Biochemist: The target is a SAP domain-containing protein from Sulfitobacter, possibly just one domain of it, and the binder is a nanobody.

Target: MDTREELEARAEALGLKVPGNIGDEKLAKRIREAEAAADEGGPTVTVICAVPGGRRRAGRRWDGGETRVPEDEFTEEMAKALARDPMFQVVEA

Starting nanobody: QVQLVESGGALVQPGGSLRLSCAASGFISRHNFMRWYRQAPGKEREWVAGMFLKFGVTSYEDSVKGRFTISRDDARNTVYLQMNSLKPEDTAVYYCNVFRREEYWGQGTQVTVSS

Here is the predicted structure of the unmutated complex.
Amino acid sequence: MDTREELEARAEALGLKVPGNIGDEKLAKRIREAEAAADEGGPTVTVICAVPGGRRRAGRRWDGGETRVPEDEFTEEMAKALARDPMFQVVEA
Amino acid sequence: QVQLVESGGALVQPGGSLRLSCAASGFISRHNFMRWYRQAPGKEREWVAGMFLKFGVTSYEDSVKGRFTISRDDARNTVYLQMNSLKPEDTAVYYCNVFRREEYWGQGTQVTVSS
Repeated sequence: MDTREELEARAEALGLKVPGNIGDEKLAKRIREAEAAADEGGPTVTVICAVPGGRRRAGRRWDGGETRVPEDEFTEEMAKALARDPMFQVVEA
Repeated sequence: QVQLVESGGALVQPGGSLRLSCAASGFISRHNFMRWYRQAPGKEREWVAGMFLKFGVTSYEDSVKGRFTISRDDARNTVYLQMNSLKPEDTAVYYCNVFRREEYWGQGTQVTVSS
């Protein structure tokens, strides 16, 4: 659908560094991925729960593995509650 | 890559005080926990205290609450554990720990509380 010119203009507007020899479909895919990332909310942190079945902490239930949490929802109270449970880690998203 | 070095462990009488240091080299994110653990002879390593670096908020294991205080010095990239009113059961090797995609541990520092 989109011309090569349209794809390149959208990539430039997103600040993507685009190889000159990239194919149109691959370029379109990178553009869609960048647009999807831009539509996600603000900054996040990743909370890691090492309990495979999950665990309830800090007033909510956490599935085992990684959960992405908006930074403004990761409060001081939540951090304090998770600090005491070694099965929990936090890293930058 | 992160390296952690604990120091400050010593022999002290019951009721005494010590301050342990955990000096970090390498990058540690503000969004990480820094935790202190200890391991007494013949026992499993147990969690003692933790701090979420961004907020500086802290939590403590019940048996040390009110006696131990974790703090930090951002300029020196160092976390401290102030230990007051020490008891013989506090005797252990103390470790600091951070997780950044993998766990990092220091080598430990020996604390001995004995008459």

Where is the site?

Structural biologist: It spans the target's helical surface around E76 to R84, neighbouring loops, and strands carrying V45, I48 and F88 to V91. Numbering is sequential along each chain, not an antibody scheme. Nothing here is measured in a lab; structures and outcomes alike are computed. Each trial mutates the reference, our best design so far.

Biochemist: Is predicted binding worse or better with R35K?

Structural biologist: Far worse, with no reliable pose. In CDR1, R35 hydrogen-bonds to the target's Q89 and the backbone of L82, A83, D85 and F88. Lysine keeps the charge but probably cannot reproduce that network without arginine's branched head.

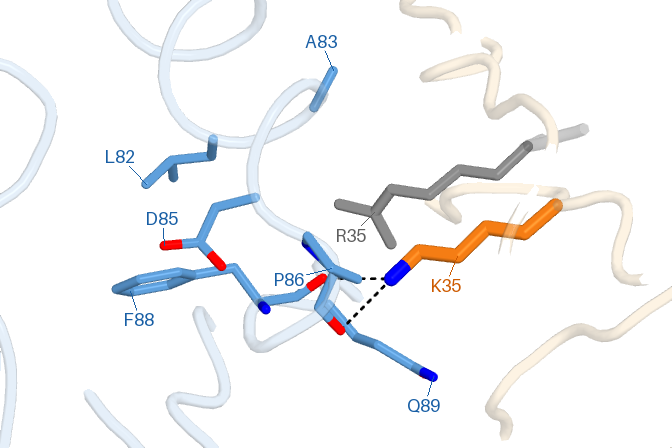
R35K near target L82, A83, D85, F88 and Q89, with the old side chain gray, the new one orange and target residues blue. Dashes in these pictures mark polar contacts in a single prediction; some don't hold up in repeat predictions, and the text doesn't count them.

Biochemist: Would you expect S29A to destabilise the complex?

Structural biologist: No, predicted stability stays about the same. This CDR1 position still rests against target E92 but loses its hydrogen bond there, so the hydroxyl seems dispensable. We keep serine.

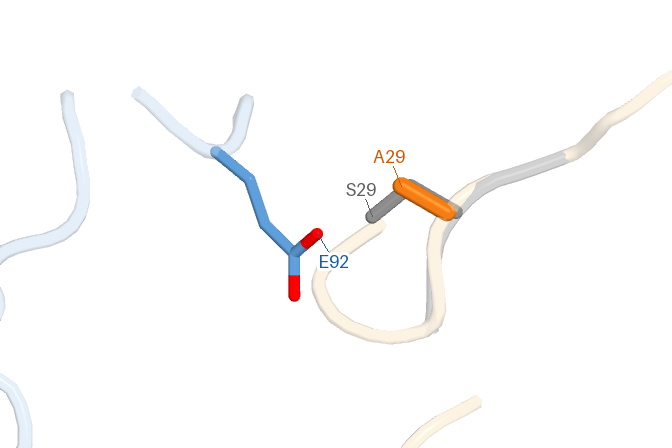
S29A beside target E92.

Biochemist: Does V57E weaken or strengthen the modelled grip?

Structural biologist: It weakens it. V57 in CDR2 lies against target E76, A79 and K80. Glutamate loses the A79 contact and brings negative charge close to E76, both plausible costs.

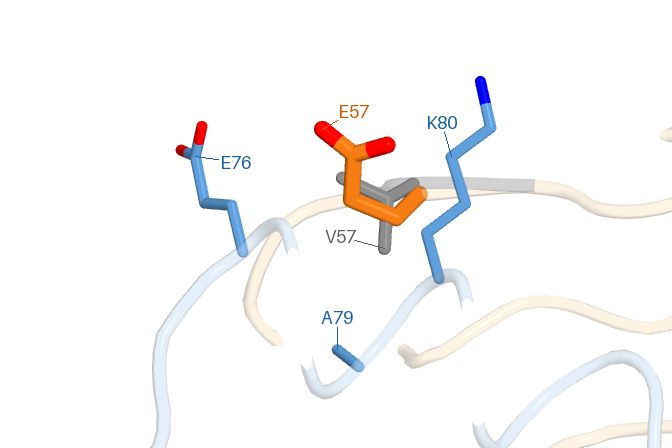
V57E with target E76, A79 and K80.

Biochemist: How would you categorise V57R for predicted affinity?

Structural biologist: Strongly affinity-reducing, and no dependable pose emerges. With both charges faring worse than valine, I infer that this patch of helix prefers a compact, nonpolar partner.

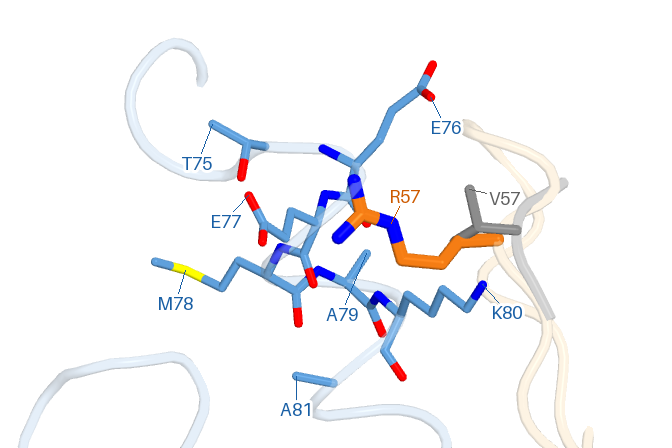
V57R overlaid on the reference pose, near target E76, A79 and K80.

Biochemist: What verdict do the predictions give F33I?

Structural biologist: Favourable; binding goes up. In CDR1, phenylalanine touches target L82, A83, Q89 and V90, while isoleucine keeps only A83 and V90. Elsewhere, binder R100 gains a salt bridge to E92, binder H31 loses its hydrogen bond to E92, and binder Y37 leaves P86. Isoleucine may let the surfaces settle together better. F33I becomes the reference.

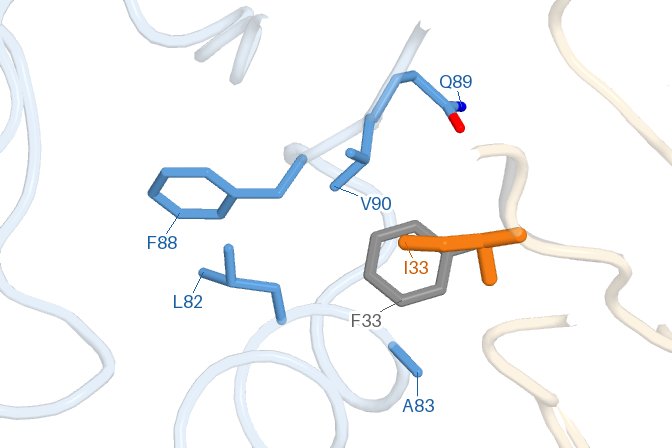
F33I, with the old binder overlaid on the new pose, near target L82, A83, Q89 and V90.

Biochemist: Suppose we introduce H31Y. What happens to binding?

Structural biologist: Little change is predicted. Tyrosine keeps this CDR1 position's contacts with target V45 and E92, reaches V91 and E71, and hydrogen-bonds to E71. The extra contacts bring no evident benefit, so histidine stays.

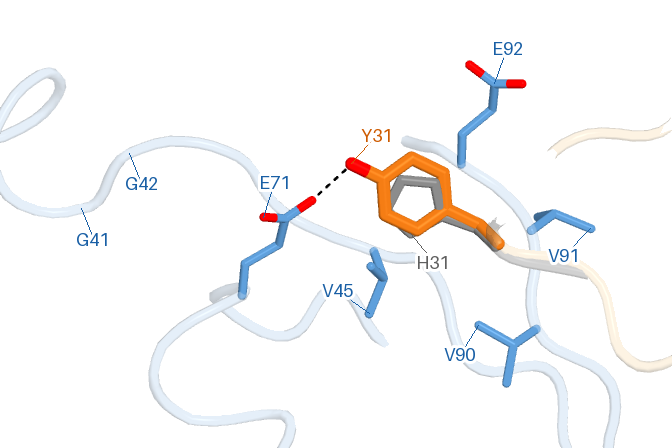
H31Y among target V45, E71, V91 and E92.

Biochemist: Is modelled binding worse or better with I33L?

Structural biologist: Much worse; the binder cannot be placed with confidence. Leucine is the same size as isoleucine but branches farther from the backbone, so shape probably matters against target A83 and V90.

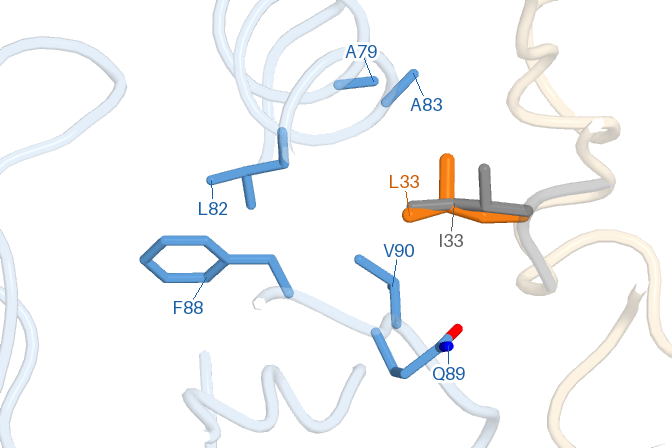
I33L near target L82, A83 and V90.

Biochemist: Would you expect F99I to destabilise the complex?

Structural biologist: Yes, it is predicted to be less stable. F99 in CDR3 covers target I48, Q89 and V91, whereas isoleucine reaches only Q89. Small gains elsewhere apparently cannot replace that hydrophobic coverage.

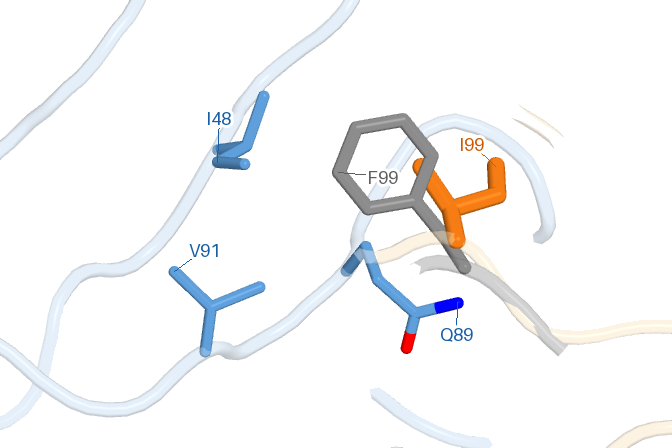
F99I facing target I48, Q89 and V91.

Biochemist: Does R100H weaken or strengthen the predicted grip?

Structural biologist: Neither, essentially. This CDR3 position loses its salt bridge to target E92 and makes no lasting contact, while binder S29 settles against E92. The bridge seems to contribute little, and the reference stands.

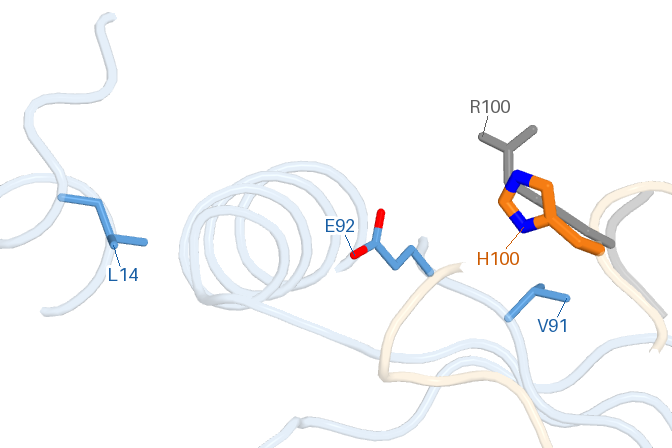
R100H near target L14, V91 and E92.

Biochemist: How would you categorise G50W for expected affinity?

Structural biologist: Strongly affinity-reducing, with no trustworthy pose. G50 in CDR2 only grazes target A83. Glycine probably leaves room for the helix, which a bulky indole would obstruct.

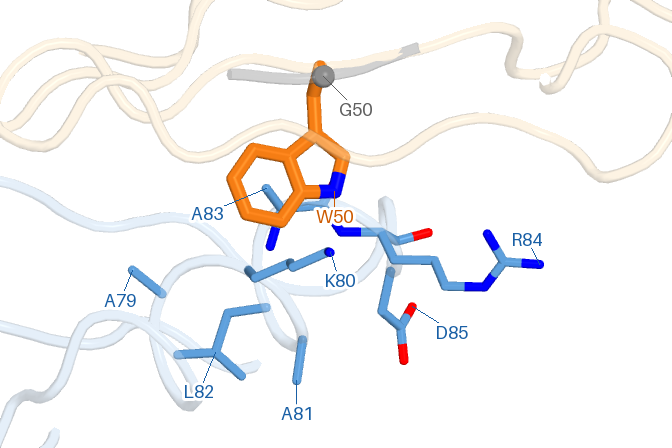
G50W overlaid on the reference pose, beside target A79 to D85.

Biochemist: What is the computed verdict on F99W?

Structural biologist: Unfavourable; binding goes down. Tryptophan touches the same target residues, I48, Q89 and V91, so the contacts don't explain it. With isoleucine also worse, phenylalanine may simply fit best.

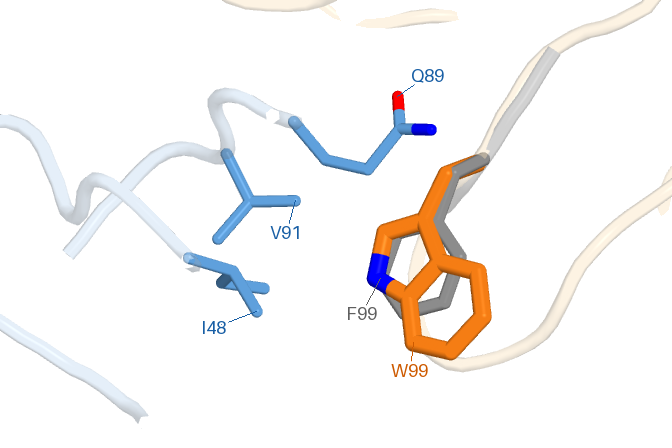
F99W against target I48, Q89 and V91.

Biochemist: Suppose we introduce I33W. What happens?

Structural biologist: Predicted binding weakens sharply. Tryptophan keeps target A83 and adds A79, L82 and Q89, but loses V90, and binder R100 loses its salt bridge. Phenylalanine and isoleucine both reach V90, so this larger ring may sit poorly despite touching more.

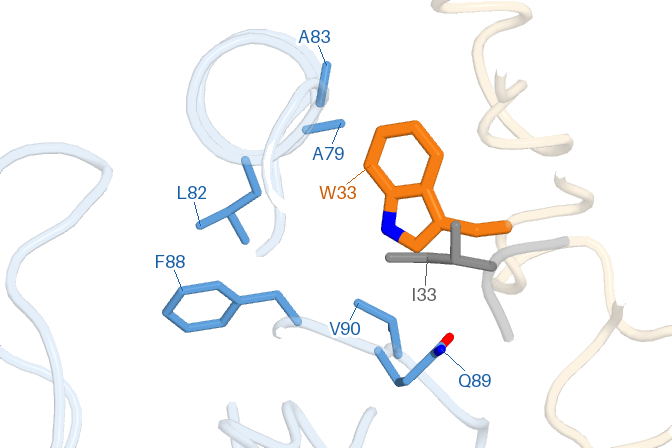
I33W among target A79, L82, A83, Q89 and V90.

Biochemist: Is predicted binding worse or better with R101Y?

Structural biologist: Neither. R101 in CDR3 has no persistent target contact, and tyrosine adds a hydrogen bond to E92. That bond may only replace one to water. Arginine stays.

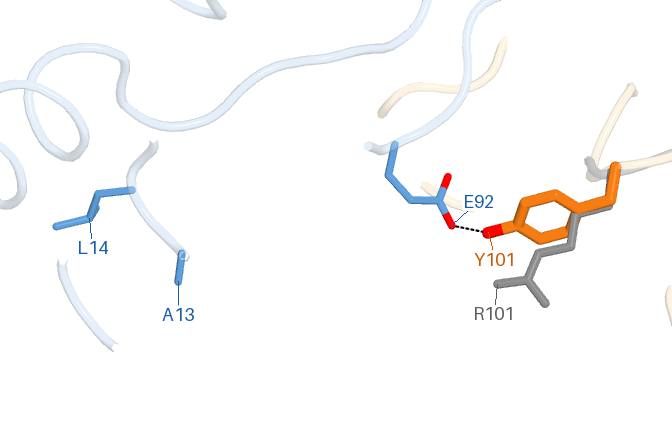
R101Y near target A13, L14 and E92.

Biochemist: Would you expect F55K to destabilise the complex?

Structural biologist: Yes, greatly, in the prediction. F55 in CDR2 spreads over target F74, T75, E76 and A79. Lysine trades that for a hydrogen bond to the F74 backbone, apparently a poor substitute for a broad nonpolar face.

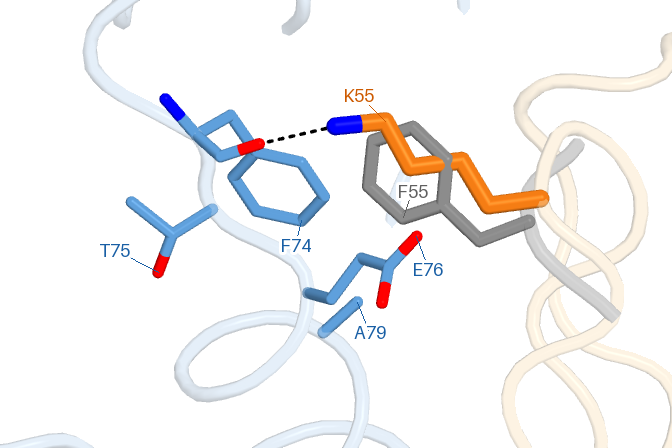
F55K with target F74, T75, E76 and A79.

Biochemist: Does I28R weaken or strengthen the modelled grip?

Structural biologist: It weakens it severely, leaving the pose uncertain. I28 has no stable target contact, so the interface offers no explanation. It might support the shape of CDR1.

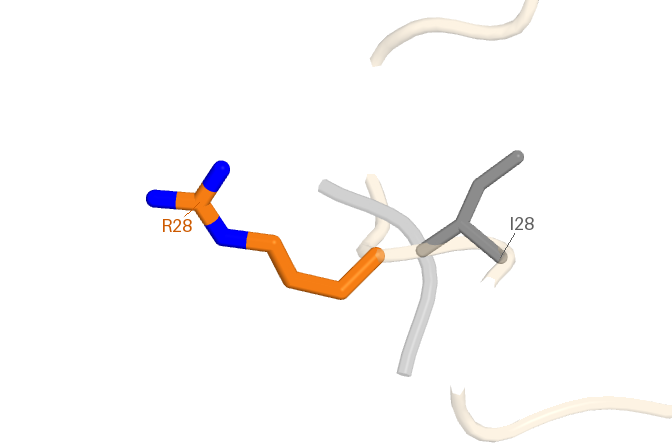
I28R, with no target residue close enough to draw.

Biochemist: How would you categorise R100V for predicted affinity?

Structural biologist: Affinity-enhancing. Valine gives up the salt bridge to target E92 and just brushes V91. Meanwhile binder S29 rests against E92 and binder H31 regains its hydrogen bond there. Histidine also removes the bridge without benefit, so I suspect valine's compact shape helps the loops settle. R100V joins the reference.

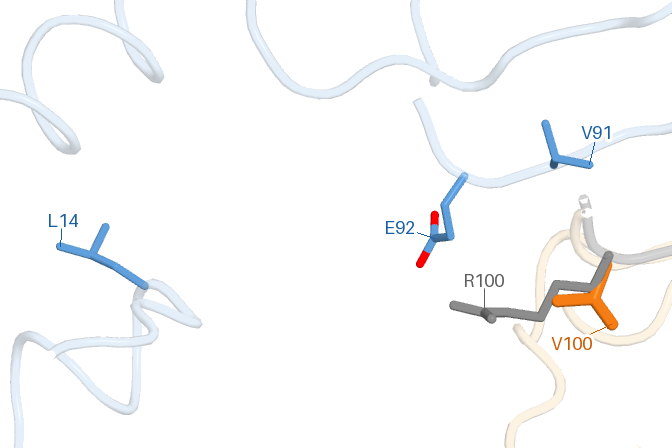
R100V near target L14, V91 and E92.

Biochemist: What verdict do the predictions give I33R?

Structural biologist: Very unfavourable; binding falls and no credible pose remains. A long, charged side chain probably suits the nonpolar target A83 and V90 badly. Isoleucine stays.

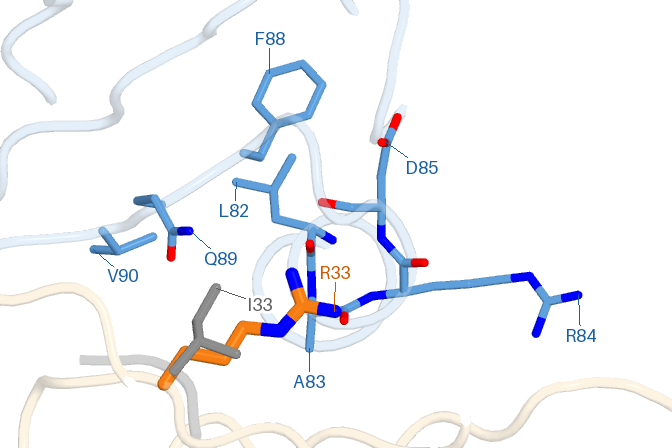
I33R overlaid on the reference pose, near target L82, A83, Q89 and V90.

Biochemist: Which design comes out best overall?

Structural biologist: F33I+R100V, which has a confidently modelled interface and is predicted to bind better than the start.

Its sequence: QVQLVESGGALVQPGGSLRLSCAASGFISRHNIMRWYRQAPGKEREWVAGMFLKFGVTSYEDSVKGRFTISRDDARNTVYLQMNSLKPEDTAVYYCNVFVREEYWGQGTQVTVSS

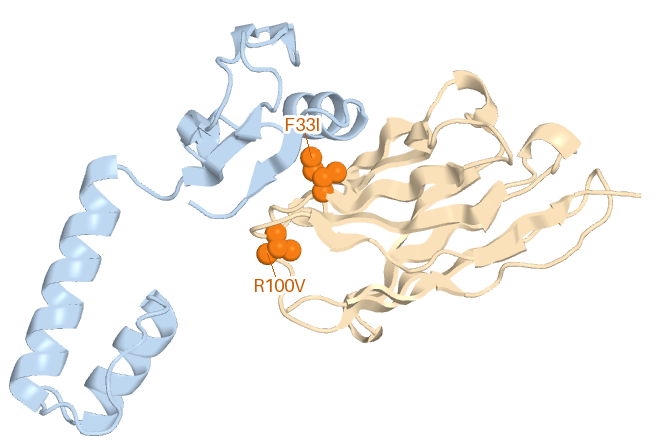
The final complex, with the target pale blue, the binder pale orange and the side chains that differ from the start as orange spheres.

Biochemist: So what does this target want from a binder?

Structural biologist: The predictions favour arginine at binder position 35 to hydrogen-bond with the target backbone, surrounded by well-fitted nonpolar residues. That means isoleucine at 33 against target A83 and V90, phenylalanine at 55 over F74 to A79, valine at 57 on the helix, and phenylalanine at 99 over I48 and V91. They also favour glycine at 50, isoleucine at 28 and valine at 100. The modelled salt bridges from binder K54 to target E71 and binder D62 to target R84 persist, but are untested.

The predictions argue against charge at binder positions 28, 33, 55 and 57, tryptophan at 33, 50 and 99, and even the conservative-looking R35K and I33L. Individual polar contacts from binder positions 29, 31, 100 and 101 to target E71 or E92 seem to matter little, and fit appears to count for more than added contacts.